The target is a DUF2922 domain-containing protein from Selenomonas, or possibly one domain of it.

Target sequence: MKTLKMVFTLEAGGNITYSLNDPKEGLTRKEVTDVMQTMLDKKAVESAGEIATAIKDAYIYDASRLELE

Starting antibody Fv, numbered sequentially along each chain: VH: QVQLQESGPGLVKPSETLSLTCTVSGYSKEDGYNLGWIRQPPGKGLEWIGSIILPLSTQYNPSLKTRVTISVDTSKNQFSLKLSSVTAADTAVYYCARLEPRFSYDTDSYYWYFDIWGQGTMVTVSS VL: QSALTQPPSASGSPGQSVTISCTGTSSDVGYGEYISWYQQHPGKAPKLMIYEGSKRPSGVPDRFSGSKSGNTASLTVSGLQAEDEADYYCSSYDDNDRIVFGGGTKLTVL

Predicted starting complex, target first:
Amino acid sequence: MKTLKMVFTLEAGGNITYSLNDPKEGLTRKEVTDVMQTMLDKKAVESAGEIATAIKDAYIYDASRLELE
Amino acid sequence: QVQLQESGPGLVKPSETLSLTCTVSGYSKEDGYNLGWIRQPPGKGLEWIGSIILPLSTQYNPSLKTRVTISVDTSKNQFSLKLSSVTAADTAVYYCARLEPRFSYDTDSYYWYFDIWGQGTMVTVSS
Amino acid sequence: QSALTQPPSASGSPGQSVTISCTGTSSDVGYGEYISWYQQHPGKAPKLMIYEGSKRPSGVPDRFSGSKSGNTASLTVSGLQAEDEADYYCSSYDDNDRIVFGGGTKLTVL
């Protein structure tokens, strides 16, 4: 199962990660960071009243379950 | 102000494809293209069909996933819903609604809620 | 995912308070802060009344309030008015981040 991870730096330091399931196939880093920048510009990323101020990372987390016999 | 309007045929024959369009007006380029489709059979509750979070993701209700496609034409600010192989069980009012993102600290996940809804369009599946 | 359970109906007289519950499984208890509530009058689209468990969008009167206790989220409507007669739906997420709605509660103002 694939999950998009969008990692932001908070104003006081520390990080916040947004996760989004079923990312589009062939999603580019620029497509993701453009959306993340828009979220920062709108101040739409916060944790407990602390606003995110920078993009730290963006990646696809891909994990699977192997069924045992 | 952002406004949503559903359109499409009100009558669809069984086994055919239901096709609806949601037209978005009042959108600025700084708004995301985040929209969900929800349906409500007559006298019944709300059922989420799927959502598009452009360009990042398209998500579908698992019970409908094999039959549903959601897409967007950003040049026309139009979102489309296609539901194939319809039966009488697909008779419902179909809504489009804007998703507004929120972060959950406890689960490190996006949480979405529908802050603006279209008026809905009734689709009847009948011979 | 476990369904969100709402009573099918609730009622009160003008000026009274009524509380509508939305109960998940124990795995859904953490979703109480992510509960949204929608009001739907007959023949109309749903309208967002509460998000993030207790926040009100602009234009929603403060007589509508949301709260959580244990694995139950609640919508309380105080100072009931005739126009509050509507269906009310809670919504949250399942374990796969998919949107789910409760079955709805028909609120009658007597």

Every structure and outcome here is a computed view of the interface, not a laboratory result.

## Design 1

Against the starting design, our first reference, the heavy-chain Leu56→Asp + Arg102→Lys variant loses heavily on predicted affinity. Leu56, in CDR-H2, sits in a hydrophobic pocket formed by the target's strand residues Leu4, Met6 and Leu20, loop residue Leu27, and helix residues Val32 and Val35. Its backbone also hydrogen-bonds to that of target Lys24. Arg102, in CDR-H3, only grazes target Glu46. The variant cannot be placed reliably, and burying a charge in the pocket is the likelier cause.

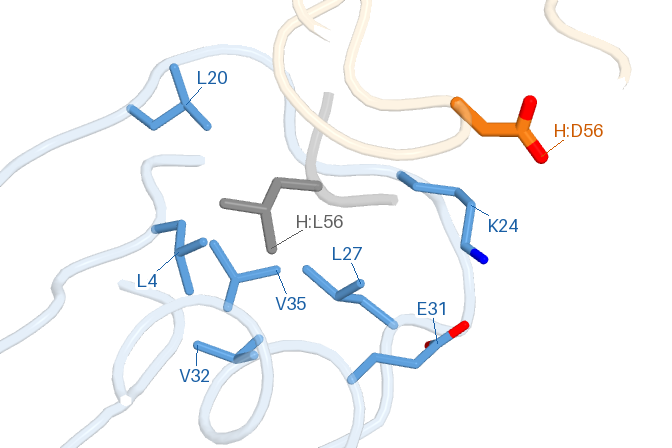
Heavy-chain Leu56→Asp, laid onto the reference pose near target Leu4, Leu20, Leu27 and Val35, with the old side chain gray, the new one orange and target residues blue. Throughout, dashed lines are the polar contacts of just the one model drawn; the description keeps to bonds found in a majority of the models.

## Design 2

Heavy-chain Leu54→Asn + Pro55→Ala + Leu56→Trp leaves the binder's predicted hold on the target much looser. In the reference, Leu54 has no stable contact, while Pro55 rests against target Glu31 and Val35. No dependable pose emerges. Tryptophan may be too bulky for the pocket, though its effect is not isolated.

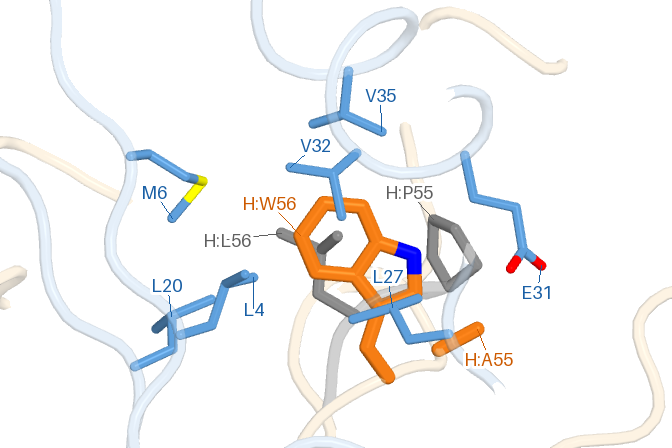
Heavy-chain Leu56→Trp and Pro55→Ala, with target Leu20, Leu27, Glu31 and Val35.

## Design 3

Heavy-chain Asp31→Tyr + Ser57→Tyr + Phe103→Leu is expected to lower affinity sharply. Each replaces a contacting residue. Asp31, in CDR-H1, forms a salt bridge with target Lys42, and Phe103 lies against target Tyr18. Ser57 touches target Leu20 and hydrogen-bonds to the backbone of target Asn21 and Asp22. With the variant's pose uncertain, any of these could be responsible.

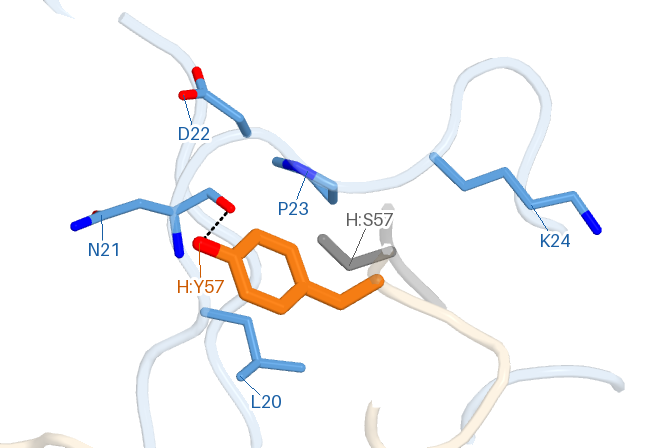
Heavy-chain Ser57→Tyr, with target Leu20 through Lys24.

## Design 4

Here light-chain Val29→Ser is modeled, and it appears to leave binding essentially unaffected. Neither side chain at this CDR-L1 position keeps contact with the target, which probably explains the tie. Heavy-chain Asp108 picks up a contact with target Thr17, without evident benefit. The reference stays.

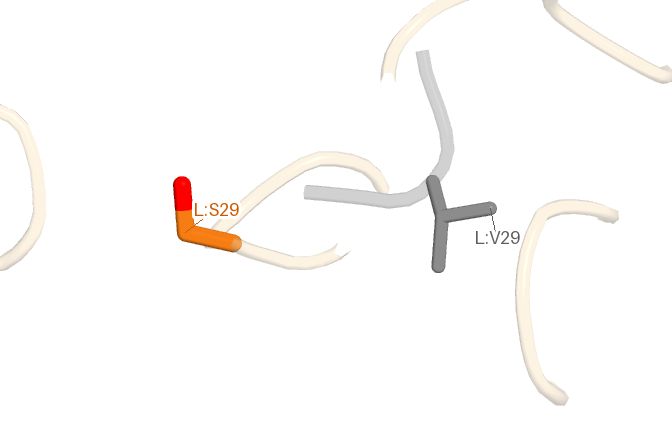
Light-chain Val29→Ser, with the old binder laid onto the new pose and no target residue close enough to draw.

## Design 5

The binder with heavy-chain Ser57→Tyr + light-chain Asp97→Gln is predicted to underperform the reference by a wide margin. Asp97, in CDR-L3, hydrogen-bonds to target Asn21 in the reference, and the variant has no trustworthy pose. Both designs carrying Tyr57 fare badly, suggesting little room so close to the target backbone, although neither tests it alone.

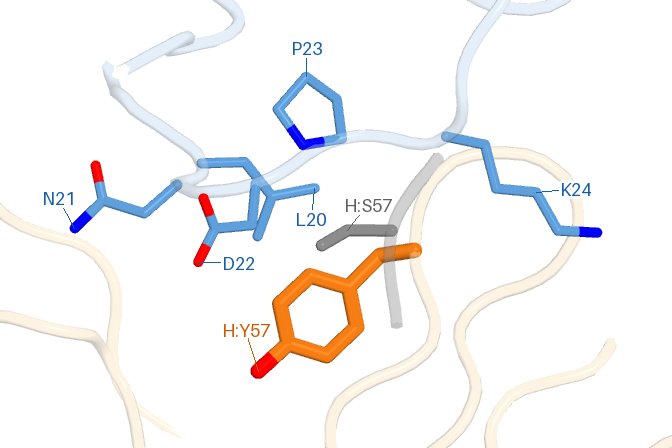
Heavy-chain Ser57→Tyr beside target Leu20, Asn21 and Asp22.

## Design 6

One mutation is made, heavy-chain Leu56→Met, and the computed outcome for binding is a decline. Methionine is hydrophobic and close to leucine in size, yet the pose becomes uncertain. The pocket seems to care about shape too, and a flexible, unbranched side chain may fill it less snugly.

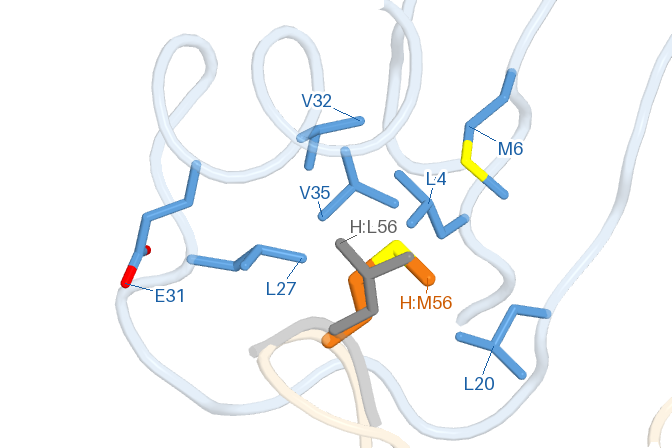
Heavy-chain Leu56→Met, with target Leu4, Met6, Leu20, Leu27, Val32 and Val35.

## Design 7

Against the reference, the heavy-chain Ile53→Ala + Ser57→Asp variant loses badly on predicted affinity. Both original residues touch target Leu20, and no reliable pose remains. Alanine offers that leucine less hydrophobic surface, while aspartate brings a charge near backbone carbonyls and target Asp22. Either could hurt.

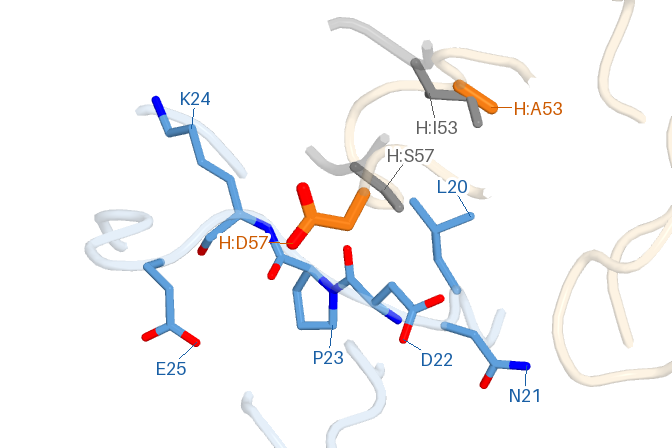
Heavy-chain Ser57→Asp and Ile53→Ala, laid onto the reference pose near target Leu20 through Glu25.

## Design 8

Heavy-chain Leu54→Phe leaves the predicted hold on the target tighter. Where leucine has no stable contact, phenylalanine just reaches Val35 on the target's helix, and heavy-chain Phe103 gains a contact with target Val45. The larger ring may extend the hydrophobic patch, though these light contacts are only a partial explanation. This design becomes the reference.

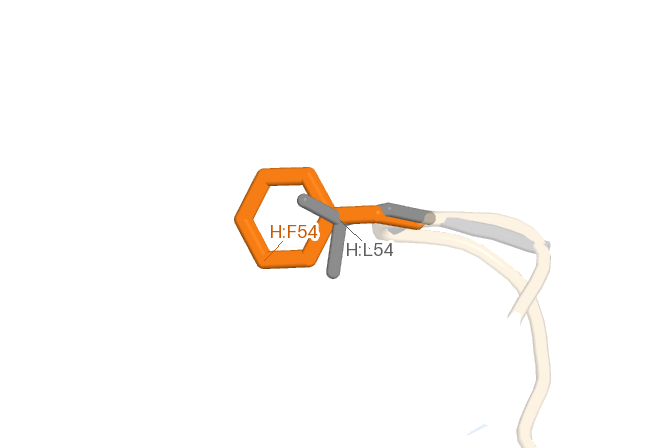
Heavy-chain Leu54→Phe, with no target residue close enough to draw.

## Design 9

Heavy-chain Gln59→Trp + Thr107→His, together with light-chain Arg98→Lys, is expected to lower affinity. Gln59 hydrogen-bonds to the backbone of target Asn21, whereas tryptophan leans on target Leu20 instead. His107 loses threonine's faint contact with target Ile16 and Thr17, and position 98 makes no lasting contact either way. The lost hydrogen bond may contribute, but is not tested separately.

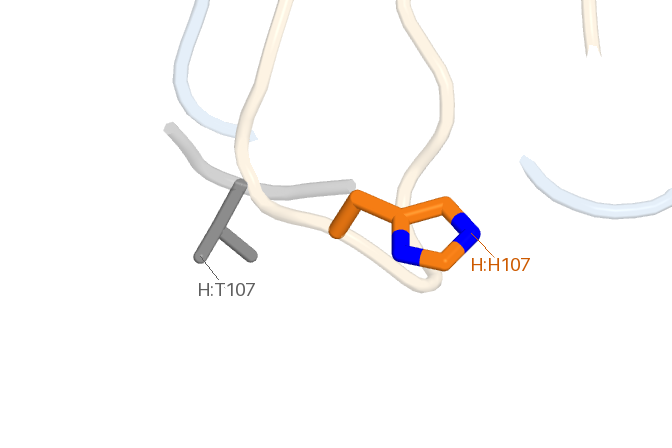
Heavy-chain Thr107→His, with the old binder laid onto the new pose and no target residue close enough to draw.

## Design 10

Modeling heavy-chain Ile53→Glu + Arg102→Lys + Tyr110→Trp suggests impaired binding. Tyr110, in CDR-H3, lies along the target strand at Tyr18, Ser19 and Leu20. Tryptophan gains a hydrogen bond to Tyr18 but touches only that residue. Glu53 still meets target Leu20, now setting a charge against a nonpolar side chain, and position 102 stays clear of the target. Narrower strand coverage and the misplaced charge are both plausible costs.

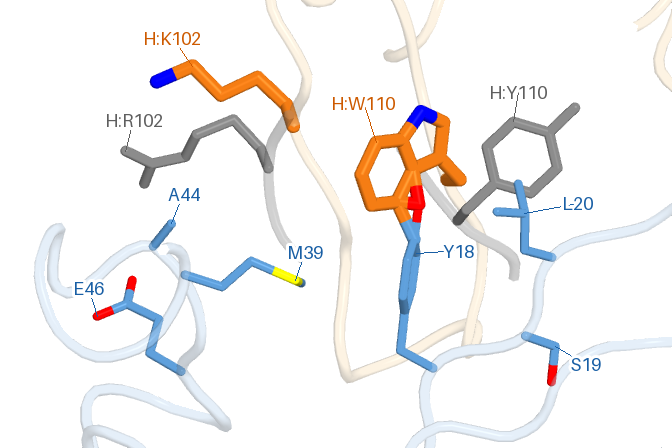
Heavy-chain Tyr110→Trp and Arg102→Lys, with target Tyr18, Ser19, Leu20 and Glu46.

## Design 11

The binder with heavy-chain Leu56→Met + Ser57→Met falls far short of the reference in predicted binding. It cannot be positioned with confidence, so neither the pocket contacts nor serine's hydrogen bonds can be traced. Met56 is already unfavorable alone, and a long side chain at 57 may add crowding.

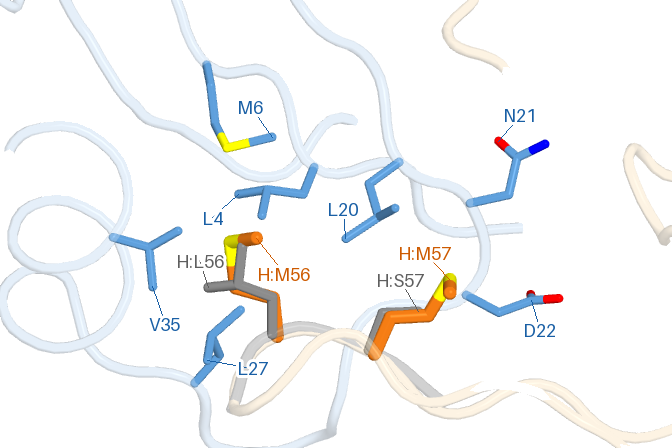
Heavy-chain Leu56→Met and Ser57→Met, with target Leu20, Asn21, Asp22, Leu27 and Val35.

## Design 12

The mutations are heavy-chain Tyr33→Asp + Pro55→Gly, and the computed outcome for binding is a large improvement. Gly55 trades proline's contact with target Glu31 for a backbone hydrogen bond to target Lys24. Neighboring Phe54 now settles against target Val35 and Met39, although Leu56 loses target Met6 and Phe103 loses target Val45.

Glycine's flexibility plausibly lets CDR-H2 seat better. Position 33, in CDR-H1, has no stable target contact before or after, but could act indirectly. Both mutations enter the new reference.

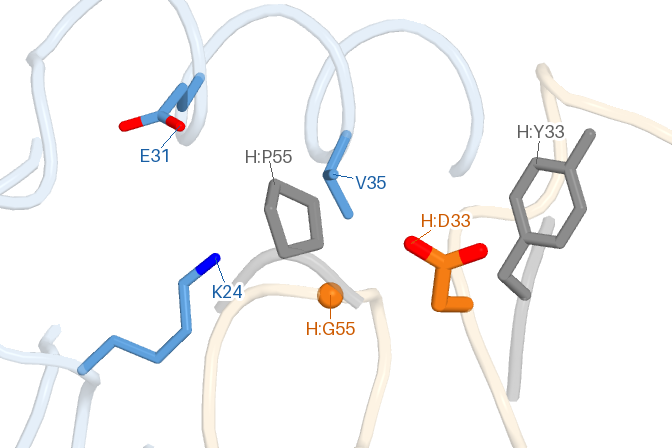
Heavy-chain Pro55→Gly and Tyr33→Asp, with target Lys24, Glu31 and Val35.

## Design 13

Against the reference, the heavy-chain Gly55→Asn + Leu56→Phe + Tyr105→Phe variant loses heavily on predicted affinity. Asn55 keeps the bond to target Lys24, and Phe56 keeps the pocket contacts while adding target Leu20. In CDR-H3, Tyr105 lies against target Tyr18 and Glu46 and hydrogen-bonds to both, the latter through its backbone, whereas Phe105 disengages. That loss may matter, but so may strain in CDR-H2, since touching more of a pocket need not mean fitting it better.

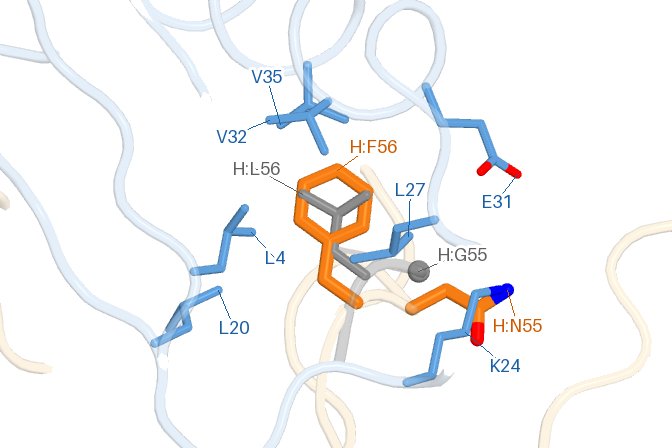
Heavy-chain Leu56→Phe and Gly55→Asn, with target Leu4, Leu20, Lys24, Leu27 and Val35.

## Design 14

Heavy-chain Ser57→Ala + Gln59→Ser + Phe103→Tyr leaves the modeled hold on the target tighter. Ala57 gives up serine's hydrogen bonds but still touches target Leu20. Ser59 exchanges glutamine's bond to the backbone of target Asn21 for one to target Asp22, and heavy-chain Thr58 gains a backbone-to-backbone bond with that same aspartate. Tyr103 stays on target Tyr18 and also reaches Ser19, hydrogen-bonding to its backbone.

Small side chains may let CDR-H2 approach the target loop more closely, while the new hydroxyl anchors CDR-H3. All three mutations are carried forward as the reference.

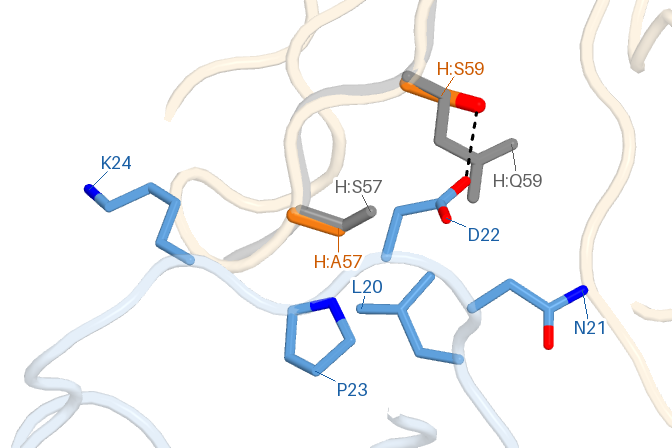
Heavy-chain Ser57→Ala and Gln59→Ser, with target Leu20 through Lys24.

## Design 15

Heavy-chain Glu30→Phe + Thr58→Leu + Tyr105→Leu is expected to leave affinity about intact. Position 30 loses a backbone hydrogen bond to target Thr38. Leu105 lacks tyrosine's hydrogen bonds and only brushes target Ile16, Tyr18, Glu46 and Ser47. Elsewhere, Ser59 loses target Asp22 and Leu56 loses target Leu4. Leu58 keeps its backbone bond and adds contact with target Lys24. Either that compensates or the lost contacts are worth little. The reference stays.

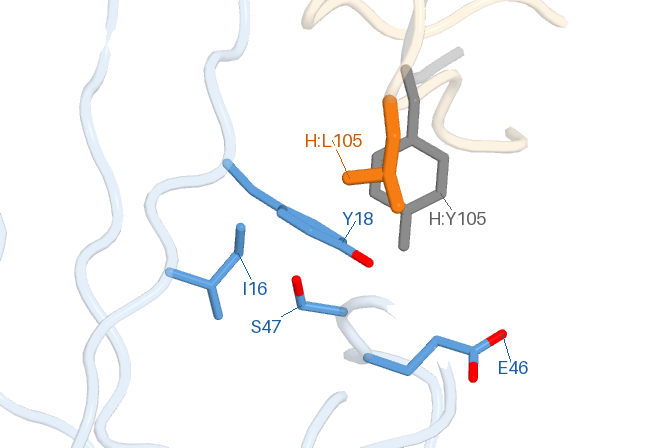
Heavy-chain Tyr105→Leu, with target Ile16, Tyr18, Glu46 and Ser47.

## Design 16

Heavy-chain Tyr103→Leu is modeled alone, and it appears to impair binding severely. Leucine still touches target Tyr18 but loses Ser19 and the hydrogen bond to its backbone. Tyr105 also loses its bond to target Tyr18, and Ser59 sits less closely against target Asp22. The ring and hydroxyl at 103 therefore seem to steady more than their own contacts.

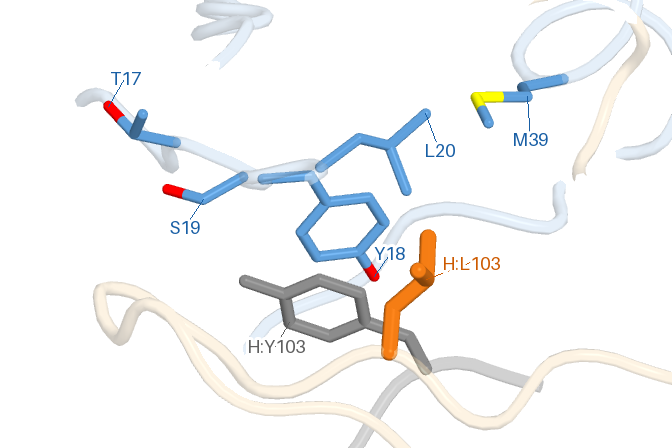
Heavy-chain Tyr103→Leu, with target Tyr18, Ser19, Leu20 and Met39.

## Design 17

The binder with heavy-chain Phe54→Leu + Tyr105→Ser is predicted to underperform the reference. Leu54 only skims target Met6, Leu20 and Val35, where phenylalanine rests firmly on Val35 and Met39. Ser105 trades target Tyr18 and Glu46 for Ile16. Leu56 also loses target Glu31, and Ser59 loses target Asp22. The decline agrees with the earlier preference for Phe54, though Ser105 may share the cost.

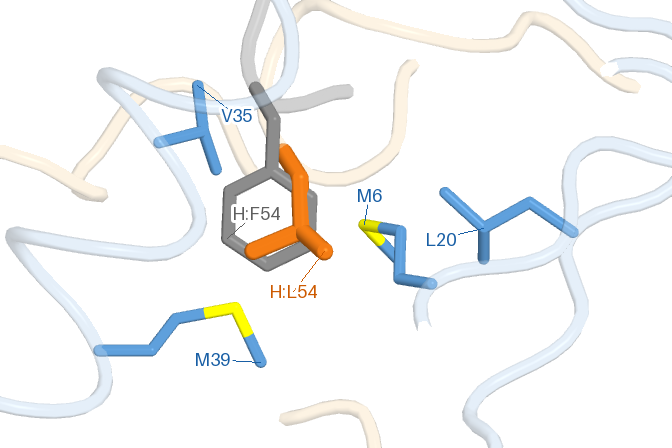
Heavy-chain Phe54→Leu, with target Met6, Leu20, Val35 and Met39.

## Design 18

The mutation is heavy-chain Leu56→Ile, and the computed outcome for binding is a steep decline. Isoleucine keeps target Leu27, Val35 and the backbone bond to Lys24, and adds Leu20, but loses Leu4, Glu31 and Val32. The pose shifts, breaking the bonds from Gly55 to target Lys24 and from Ser59 to target Asp22. New CDR-H3 contacts with target Ile16, Thr17 and Ser47 do not make up for it. Isoleucine branches closer to the backbone than leucine, which probably keeps it from reaching as deeply into the pocket.

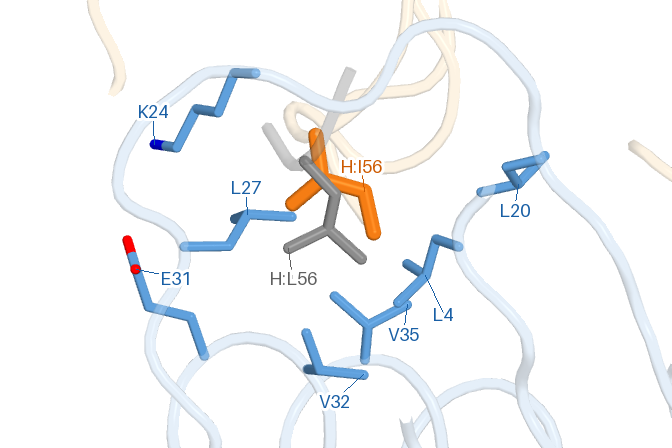
Heavy-chain Leu56→Ile, with target Leu4, Leu27, Glu31, Val32 and Val35.

## What the predictions favor

Design 14 is the best overall, with a confidently modeled interface and far better predicted binding than the start. It carries heavy-chain Tyr33→Asp + Leu54→Phe + Pro55→Gly + Ser57→Ala + Gln59→Ser + Phe103→Tyr.

Its sequence: VH: QVQLQESGPGLVKPSETLSLTCTVSGYSKEDGDNLGWIRQPPGKGLEWIGSIIFGLATSYNPSLKTRVTISVDTSKNQFSLKLSSVTAADTAVYYCARLEPRYSYDTDSYYWYFDIWGQGTMVTVSS VL: QSALTQPPSASGSPGQSVTISCTGTSSDVGYGEYISWYQQHPGKAPKLMIYEGSKRPSGVPDRFSGSKSGNTASLTVSGLQAEDEADYYCSSYDDNDRIVFGGGTKLTVL

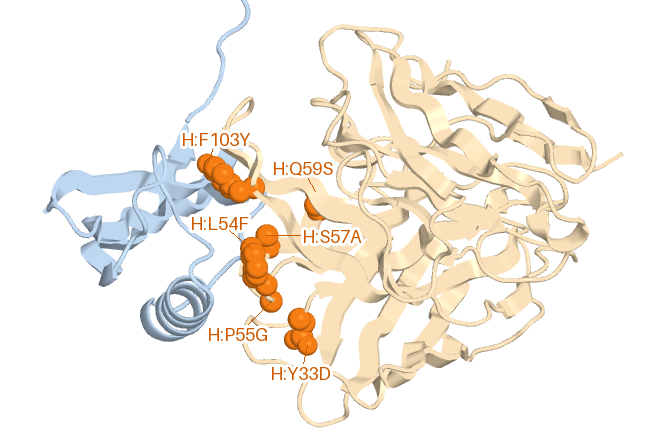
The final complex, with the target pale blue, the binder pale orange and side chains that differ from the start as orange spheres.

The predictions favor an interface centered on CDR-H2, with leucine at heavy-chain 56 in the pocket lined by target Leu4, Leu27, Val32 and Val35. Around it, they favor phenylalanine at 54 against target Val35 and Met39, and hydrophobic Ile53 against target Leu20. Small residues at 55, 57 and 59 accompany hydrogen bonds from this loop to target Asp22 and Lys24, though their benefits appear only in combinations.

Along the target strand, they favor tyrosine at heavy-chain 103, covering Tyr18 and bonding to the backbone of Ser19. Heavy-chain Tyr110 and Tyr105 add aromatic contact, although Tyr105 is replaced in one design without net loss. The best design also has salt bridges from heavy-chain Asp31 to target Lys42 and from light-chain Arg98 to target Asp22, neither tested alone.

Above all, the predictions argue against replacing heavy-chain Leu56, even with methionine or isoleucine, or trading Tyr103 for leucine. With less certainty, they also disfavor bulk or negative charge at 57 and a truncated or charged side chain at 53.